Mutating an antibody Fv against a Clostridium DUF5348 protein

The starting design is an antibody Fv that sits against a DUF5348 domain-containing protein from Clostridium, mainly through its heavy chain. The structures and binding effects described here, however plausible, are computed rather than measured. Numbering runs sequentially along each chain.

Target sequence, possibly one domain of the protein: MILGYNDDLKRYGVLDFDLWVKGKEGLNCGQSLEVFINGEWVKDRIERKNDGTWYLVNNNQICGTGDYRDSIEGLKVRFN

Starting heavy and light chains: VH: QVQLQQSGPELEKPGASVKISCKASGYTFTNYFINWVKQSHGKSLEWIGLINSSGRFASYNQKFRGKATLTVDKSSSTAYMDLLSLTSEDSAVYFCARSGASETAFKYWGSGTPVTVSS VL: DIELTQSPAIMSASPGEKVTMTCSASSSVRSIHWYQQKSGTSPKRWIYDTSKLASGVPGRFSGSGSGNSYSLTISSVEAEDDATYYCQQLNDAPATFGSGTKVEIK

Predicted structure:
């Protein structure tokens, strides 16, 4: 599962390949999750700034390799 | 009506590069992915990768890493694929196809762009 | 990668015959999608989510299966069904297609 930005909701949601996961089309601000970074699953939380920008609290400068372009879009995520 | 207009046929020499376009119209471009698919003559379809409407996220078939680069010009609602270091094995028809969000499978396809790499 | 094996590669049928083609996945998938492609044209979404017919697809087409084994059936073929049919999985990246079943109508 990966993070995708839902333009209709102005929120990040969760994608299974290219389809919204039911019930996760738009995550709440402060949602806890795990993110796959540098070969490891790490605990984090997704939040939104007042200007509408979304970020990861613990990993706010994530750059993808090959598949990602200077955003949190497309990061692998899972929920406990 | 949803349309994906692809650029015309390409004839290139080995070692050259080519840039193929896929212009979207008839829908809100920012809500979907553009996929790229290779079809070699007499062969099955191969998924190259996808890119979102902002161009910030692309996912590639590992087989095509270093061969294909996907980009988007959001202002013109156009997706692009660059093919690098062409060889005869790159001779194929290349399709773009819309997918995403709440739409199952590839509902809309471009007409295809033939690429011929001559010896 | 999930490999999709289609069988047969080529089949001939006369109008009115029932034909069935198969798509075998190397790993279990949640569903299979099918595309029809006529010579010189783009693929068309034909059957999605294993059994749902795309808009405009005749009712003589059906899809079924689960896990590793899926099929597309045409209950009574017509001349317009002369095409190649491809299965697809979107369960895991990379997305993959089968090699196709070419249906030739006599």
């Amino acid at each position: 599962m990966i993070l995708g930005y839902n333009d209709d909701l102005k929120r990040y949601g969760v994608l299974d390949f290219d389809l919204w996961v039911k019930g996760k089309e738009g995550l709440n601000c402060g949602q806890s999750l795990e993110v796959f970074i540098n070969g490891e699953w790490v605990k984090d939380r997704i939040e939104r700034k007042n200007d509408g920008t979304w970020y990861l609290v613990n990993n706010n400068q994530i750059c993808g390799t090959g598949d990602y372009r200077d955003s949190i879009e497309g990061l692998k995520v899972r929920f406990n | 009506q949803v349309q994906l207009q692809q650029s015309g046929p390409e004839l290139e020499k080995p070692g050259a590069s080519v840039k193929i376009s896929c212009k979207a119209s008839g829908y809100t471009f920012t809500n979907y992915f553009i996929n790229w698919v290779k079809q070699s003559h007499g062969k099955s379809l191969e998924w190259i990768g996808l890119i979102n409407s902002s161009g910030r996220f692309a996912s590639y078939n590992q087989k095509f890493r270093g061969k294909a680069t996907l980009t988007v010009d959001k202002s013109s609602s156009t997706a692009y694929m660059d093919l690098l270091s062409l060889t005869s094995e790159d001779s194929a028809v290349y399709f773009c196809a819309r997918s995403g969000a709440s739409e199952t499978a590839f509902k809309y396809w471009g007409s295809g762009t033939p690429v011929t790499v001559s010896s | 990668d999930i490999e999709l094996t289609q069988s047969p590669a080529i089949m001939s049928a006369s109008p009115g015959e029932k034909v069935t083609m198969t798509c075998s996945a190397s790993s279990s998938v949640r569903s299979i999608h099918w595309y029809q492609q006529k010579s010189g044209t783009s693929p068309k979404r034909w059957i999605y989510d294993t059994s749902k017919l795309a808009s405009g697809v005749p009712g003589r087409f059906s899809g079924s299966g689960s896990g590793n084994s899926y099929s597309l059936t045409i209950s009574s073929v017509e001349a317009e069904d002369d095409a190649t049919y491809y299965c697809q999985q979107l369960n895991d990246a990379p997305a993959t297609f089968g090699s196709g079943t070419k249906v030739e109508i006599k």

Target F17, in a loop, lies among heavy W47 and L50 and light L90, A93 and A95. Beside it, target D18 rests against heavy F33 and hydrogen-bonds to heavy S99, while target D16 pairs with light R30. CDR-H2 covers a second patch, where heavy F57 meets target I2, Y68, E73 and G74, and heavy R56 forms a salt bridge with target E73. Each round mutates the best design so far, the template, and is compared with it.

Round 1 makes N to L at heavy position 31 and L to S at heavy 50, and is computed to be unfavorable. N31 only grazes target D7 and D8, whereas L50 lies against target F17. Serine may leave that ring less covered, but the variant cannot be placed reliably, so its contacts are unknown.

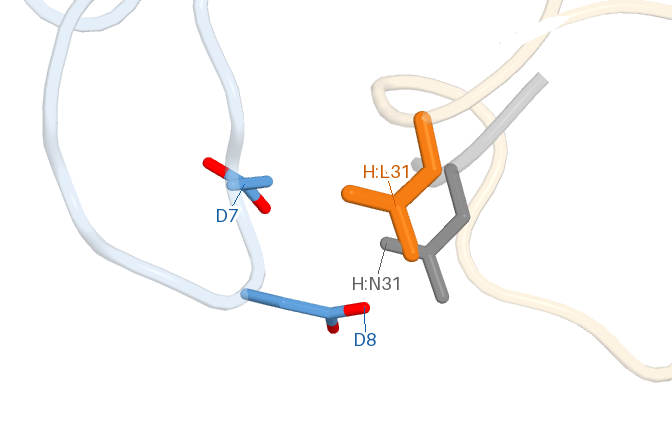
N to L at heavy 31 near target D7 and D8, with the old side chain gray, the new one orange and target residues blue. Throughout, dashed lines are the polar contacts of just the one model drawn; the description keeps to bonds found in a majority of the models.

Round 2 combines F to K at heavy 33 with F to Q at heavy 57. The pair is computed to be unfavorable. Both rings give way to flexible polar side chains, which probably cover target L15 and the patch around target I2 less well. The pose is too uncertain to confirm this.

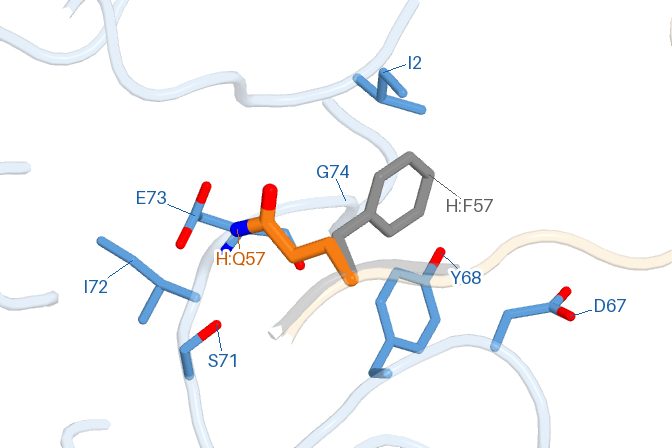
F to Q at heavy 57, overlaid on the earlier pose, with target I2, Y68, E73 and G74.

In round 3, F to I at heavy 57 and E to A at heavy 103 are computed to be unfavorable. E103 hardly reaches target L19. Isoleucine stays hydrophobic but lacks the flat face of F57, so shape may matter, although no dependable pose emerges.

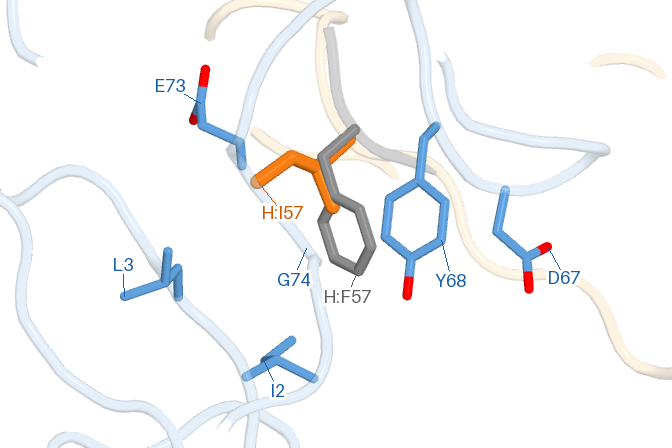
F to I at heavy 57, overlaid on the earlier pose, with target I2, Y68, E73 and G74.

Round 4 pairs F to K at heavy 33 with R to H at heavy 56, and the computed effect is unfavorable. The ring against target L15 and D18 is removed, and mostly neutral histidine is an unlikely substitute in the salt bridge to target E73. With the binder's placement unresolved, either could be responsible.

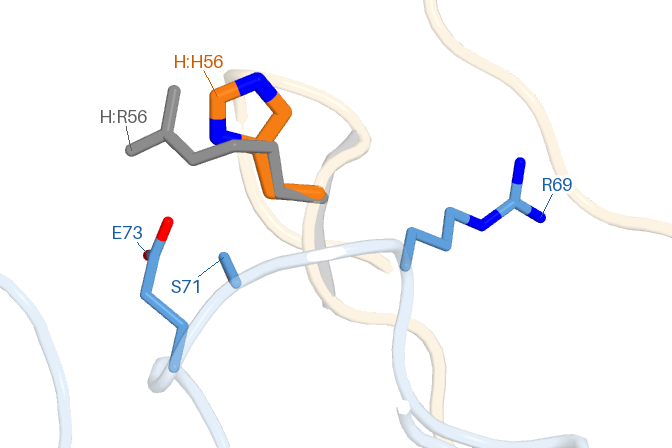
R to H at heavy 56, overlaid on the earlier pose, with target R69, S71 and E73.

Round 5 brings S to P at heavy 99 and T to R at heavy 104, both in CDR-H3, and is computed to be strongly favorable. Proline trades the serine's hydrogen bond to target D18 for close contact with D18 and L19. Where threonine merely brushed target L19, arginine lies along it and forms a salt bridge with target D16.

The pose shifts too. Heavy N35 now hydrogen-bonds to target D18 and heavy F106 meets target F17, while CDR-H2 loses the links from heavy G55 to target R69, heavy R56 to target E73 and heavy F57 to target Y68. A closer fit around the acidic loop seems to outweigh those losses. Both mutations are carried forward as the new template.

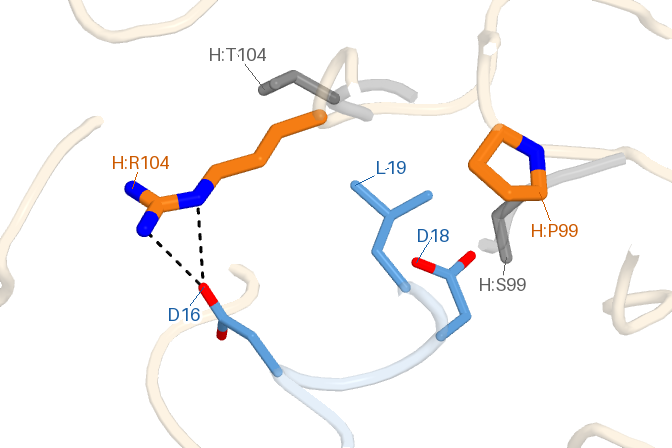
S to P at heavy 99 and T to R at heavy 104, with the old binder overlaid on the new pose, beside target D16, D18 and L19.

For round 6, N to I at heavy 31 and F to N at heavy 33 are computed to be strongly unfavorable. N31 is peripheral, near target D8 and W20, but F33 covers target L15 and D18. No reliable pose remains. Every variant lacking this ring has fared worse, which suggests it matters, though it is never mutated alone.

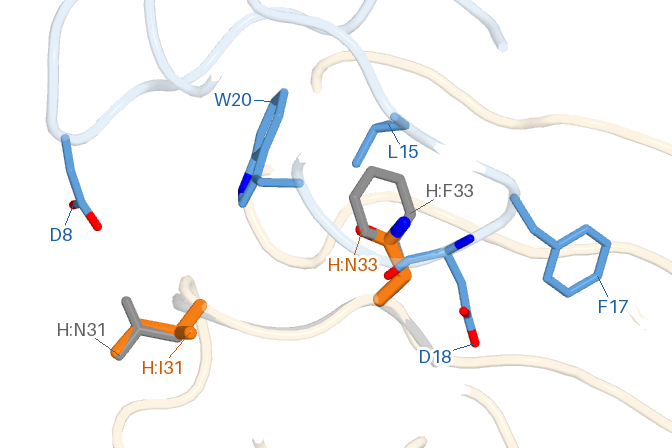
F to N at heavy 33 and N to I at heavy 31, with target D8, L15, D18 and W20.

Round 7, F to Y at heavy 106 with R to Q at light 30, is computed to be about neutral. Tyrosine only skims target F17 and D18, and glutamine gives up the salt bridge to target D16. Heavy F33 gains target W20 as heavy F57 loses target I2. Perhaps light R30 is dispensable because heavy R104 also pairs with D16. The template stays.

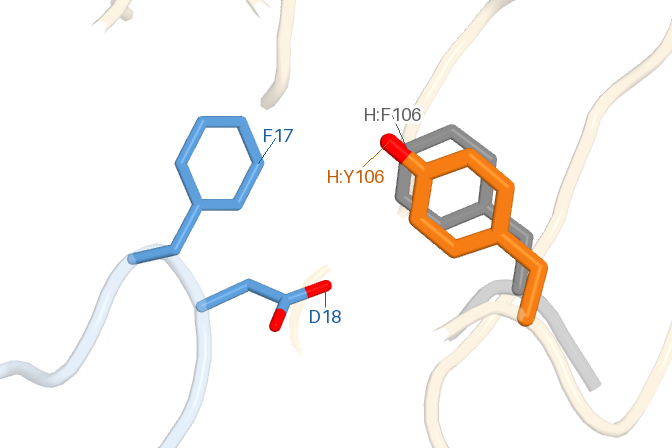
F to Y at heavy 106 beside target F17 and D18.

Round 8 introduces N to S at heavy 31 and F to I at heavy 106, a combination computed to be unfavorable. Serine gains a hydrogen bond to target D8, but isoleucine loses the contact with target F17. An extra bond at the rim apparently does not make up for a missing ring at the center.

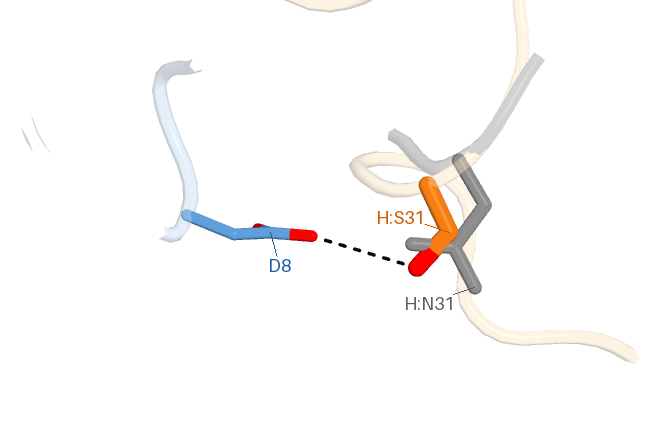
N to S at heavy 31 beside target D8.

In round 9 the mutations are P to S at heavy 99 and L to N at light 90, and the computed result is strongly unfavorable. The first removes the proline from target D18 and L19, and the second puts a polar amide where leucine met target F17. Both plausibly loosen the central fit, but the model cannot settle on a pose.

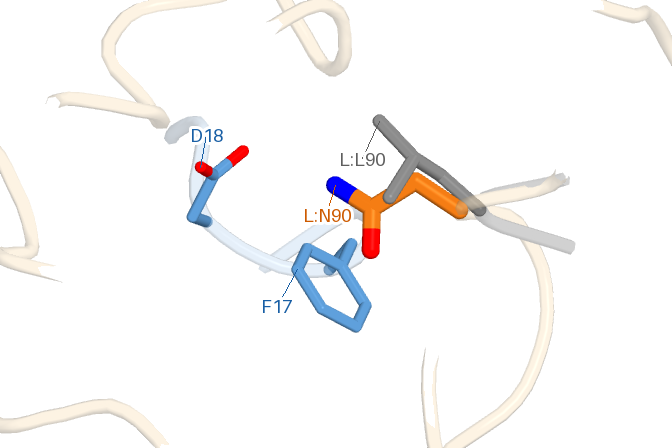
L to N at light 90, overlaid on the earlier pose, with target F17 and D18.

Round 10 tries N to G at heavy 31 and F to W at heavy 106, with little computed change. Glycine still grazes target D8. Tryptophan exchanges contact with target F17 for a hydrogen bond to target D18, and heavy F57 slips off target I2. The gains and losses may simply balance, and neither mutation is kept.

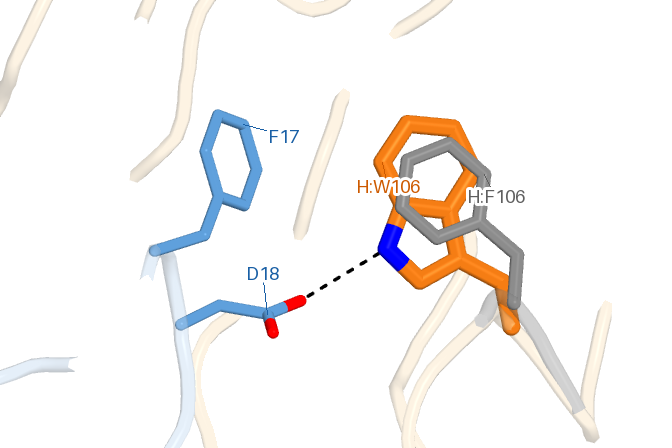
F to W at heavy 106 beside target F17 and D18.

With N to K at heavy 31 and A to V at light 93, round 11 is computed to be essentially neutral. Lysine, like asparagine, stays at the fringe of target D8 and W20 and forms no salt bridge. Valine firms up a faint contact with target F17, but the pair does not displace the template.

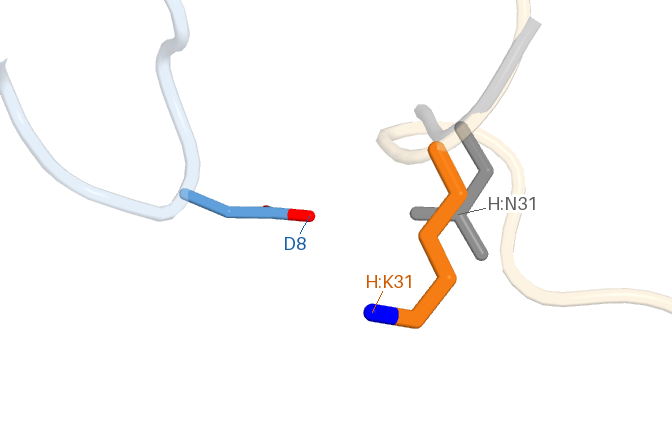
N to K at heavy 31 beside target D8.

Round 12 changes R to Y at heavy 56 and F to Q at heavy 57, and is computed to be unfavorable. Tyrosine removes a positive charge from beside target R69, but also the contact with it, and only brushes target D7. Glutamine keeps target E73 while losing I2 and G74. The lost surface probably costs more than the eased repulsion returns.

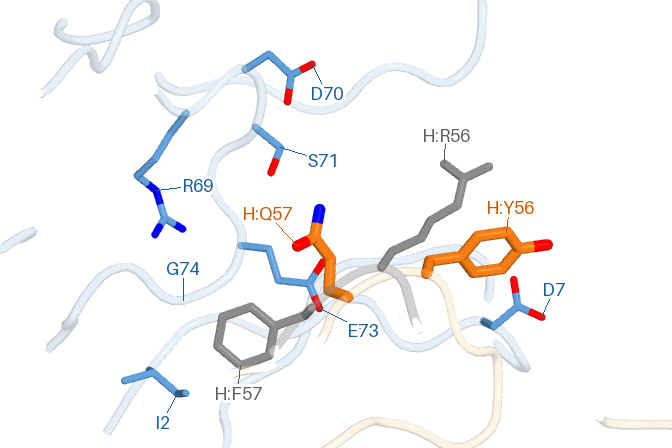
R to Y at heavy 56 and F to Q at heavy 57, with target I2, D7, R69, E73 and G74.

In round 13, P to F at heavy 99 and F to L at heavy 106 are computed to be strongly unfavorable. Phenylalanine may be too bulky for the proline's place against target D18 and L19, and leucine takes a ring away from target F17. Without a trustworthy pose, these remain inferences.

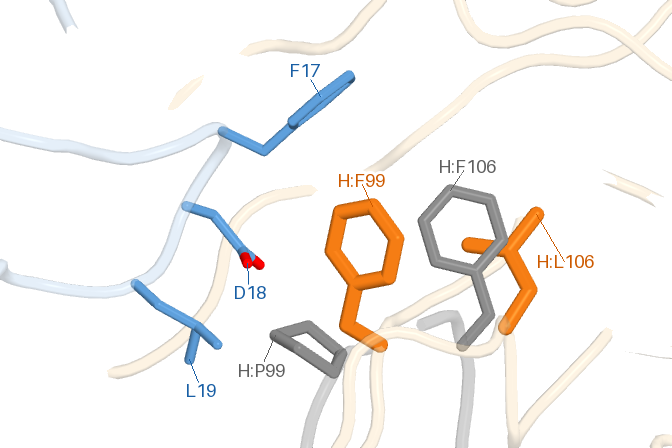
P to F at heavy 99 and F to L at heavy 106, with target F17, D18 and L19.

Round 14 combines S to A at heavy 54 with R to T at heavy 104. The computed effect is unfavorable. Alanine still touches target D7 but cannot keep the serine's hydrogen bond. Threonine loses the salt bridge to target D16 and most of the contact with L19, and heavy F57 leaves target I2. This fits a useful role for R104, without isolating it.

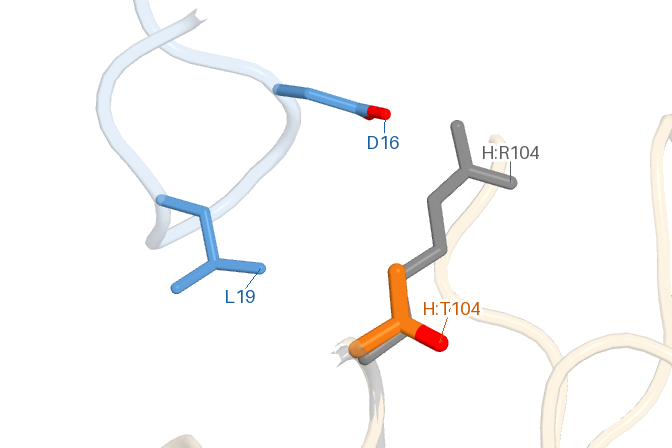
R to T at heavy 104 beside target D16 and L19.

Round 15, N to H at heavy 35 with E to A at heavy 103, is computed to be strongly unfavorable. N35 hydrogen-bonds to target D18, and a larger imidazole may not fit that geometry. E103 makes only a glancing contact with target L19, yet both variants lacking it fare worse. The pose is uncertain, so the cause stays open.

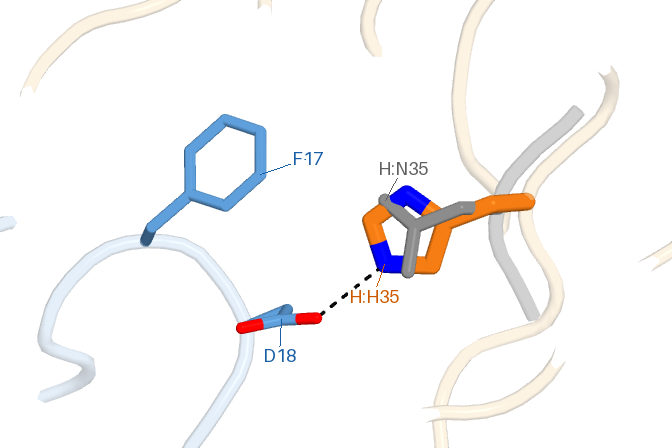
N to H at heavy 35 beside target F17 and D18.

Round 16 makes N to K at heavy 52 and A to F at light 93, and is computed to be favorable. Asparagine scarcely reached target E73, whereas lysine forms salt bridges with target D7 and E73 and hydrogen-bonds to the backbone of target Y5. Phenylalanine extends the alanine's faint contact to cover target F17 and I2, while heavy F57 lets go of I2. A long cation suits the acidic patch and a large ring suits the hydrophobic one, so both may contribute. Both are kept.

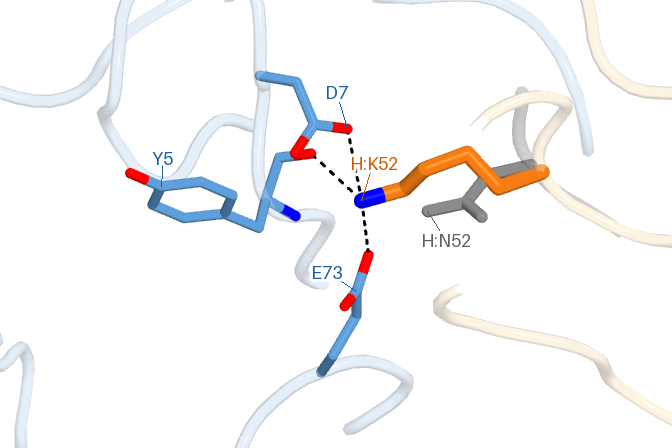
N to K at heavy 52 with target Y5, D7 and E73.

This last template is the best design overall, carrying heavy K52, P99 and R104 and light F93. It is computed to be much more favorable than the start, with moderate confidence in the modelled interface.

Final heavy and light chains: VH: QVQLQQSGPELEKPGASVKISCKASGYTFTNYFINWVKQSHGKSLEWIGLIKSSGRFASYNQKFRGKATLTVDKSSSTAYMDLLSLTSEDSAVYFCARPGASERAFKYWGSGTPVTVSS VL: DIELTQSPAIMSASPGEKVTMTCSASSSVRSIHWYQQKSGTSPKRWIYDTSKLASGVPGRFSGSGSGNSYSLTISSVEAEDDATYYCQQLNDFPATFGSGTKVEIK

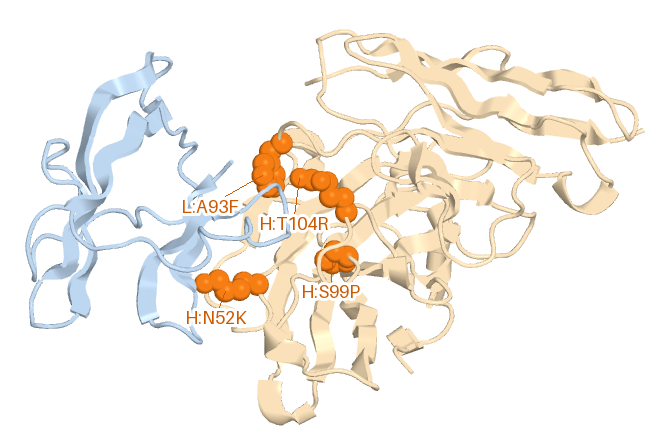
The final complex, with the target pale blue, the binder pale orange and the side chains that differ from the start as orange spheres.

The predictions favor a binder built around the target loop from D16 to L19. Target F17 wants a hydrophobic enclosure, supplied by heavy W47, L50 and F106 and light L90, F93 and A95. At heavy 106, other large aromatics appear tolerated, while aliphatic replacements accompany losses. Target D18 suits a small hydrogen-bond donor at heavy 35, flanked by phenylalanine at heavy 33 and proline at heavy 99.

Around that core, the predictions favor long positive side chains that reach the target's acids, heavy R104 for D16 and heavy K52 for D7 and E73. Heavy S54 adds a hydrogen bond to target D7, and heavy F57 a flat face over target E73 and G74. Heavy 31 and light 30 seem to matter less. The changes to avoid are polar substitutions around target F17, loss of the rings at heavy 33 and 57, and extra bulk at heavy 35 or 99, with the caution that every mutation here is assessed as part of a pair.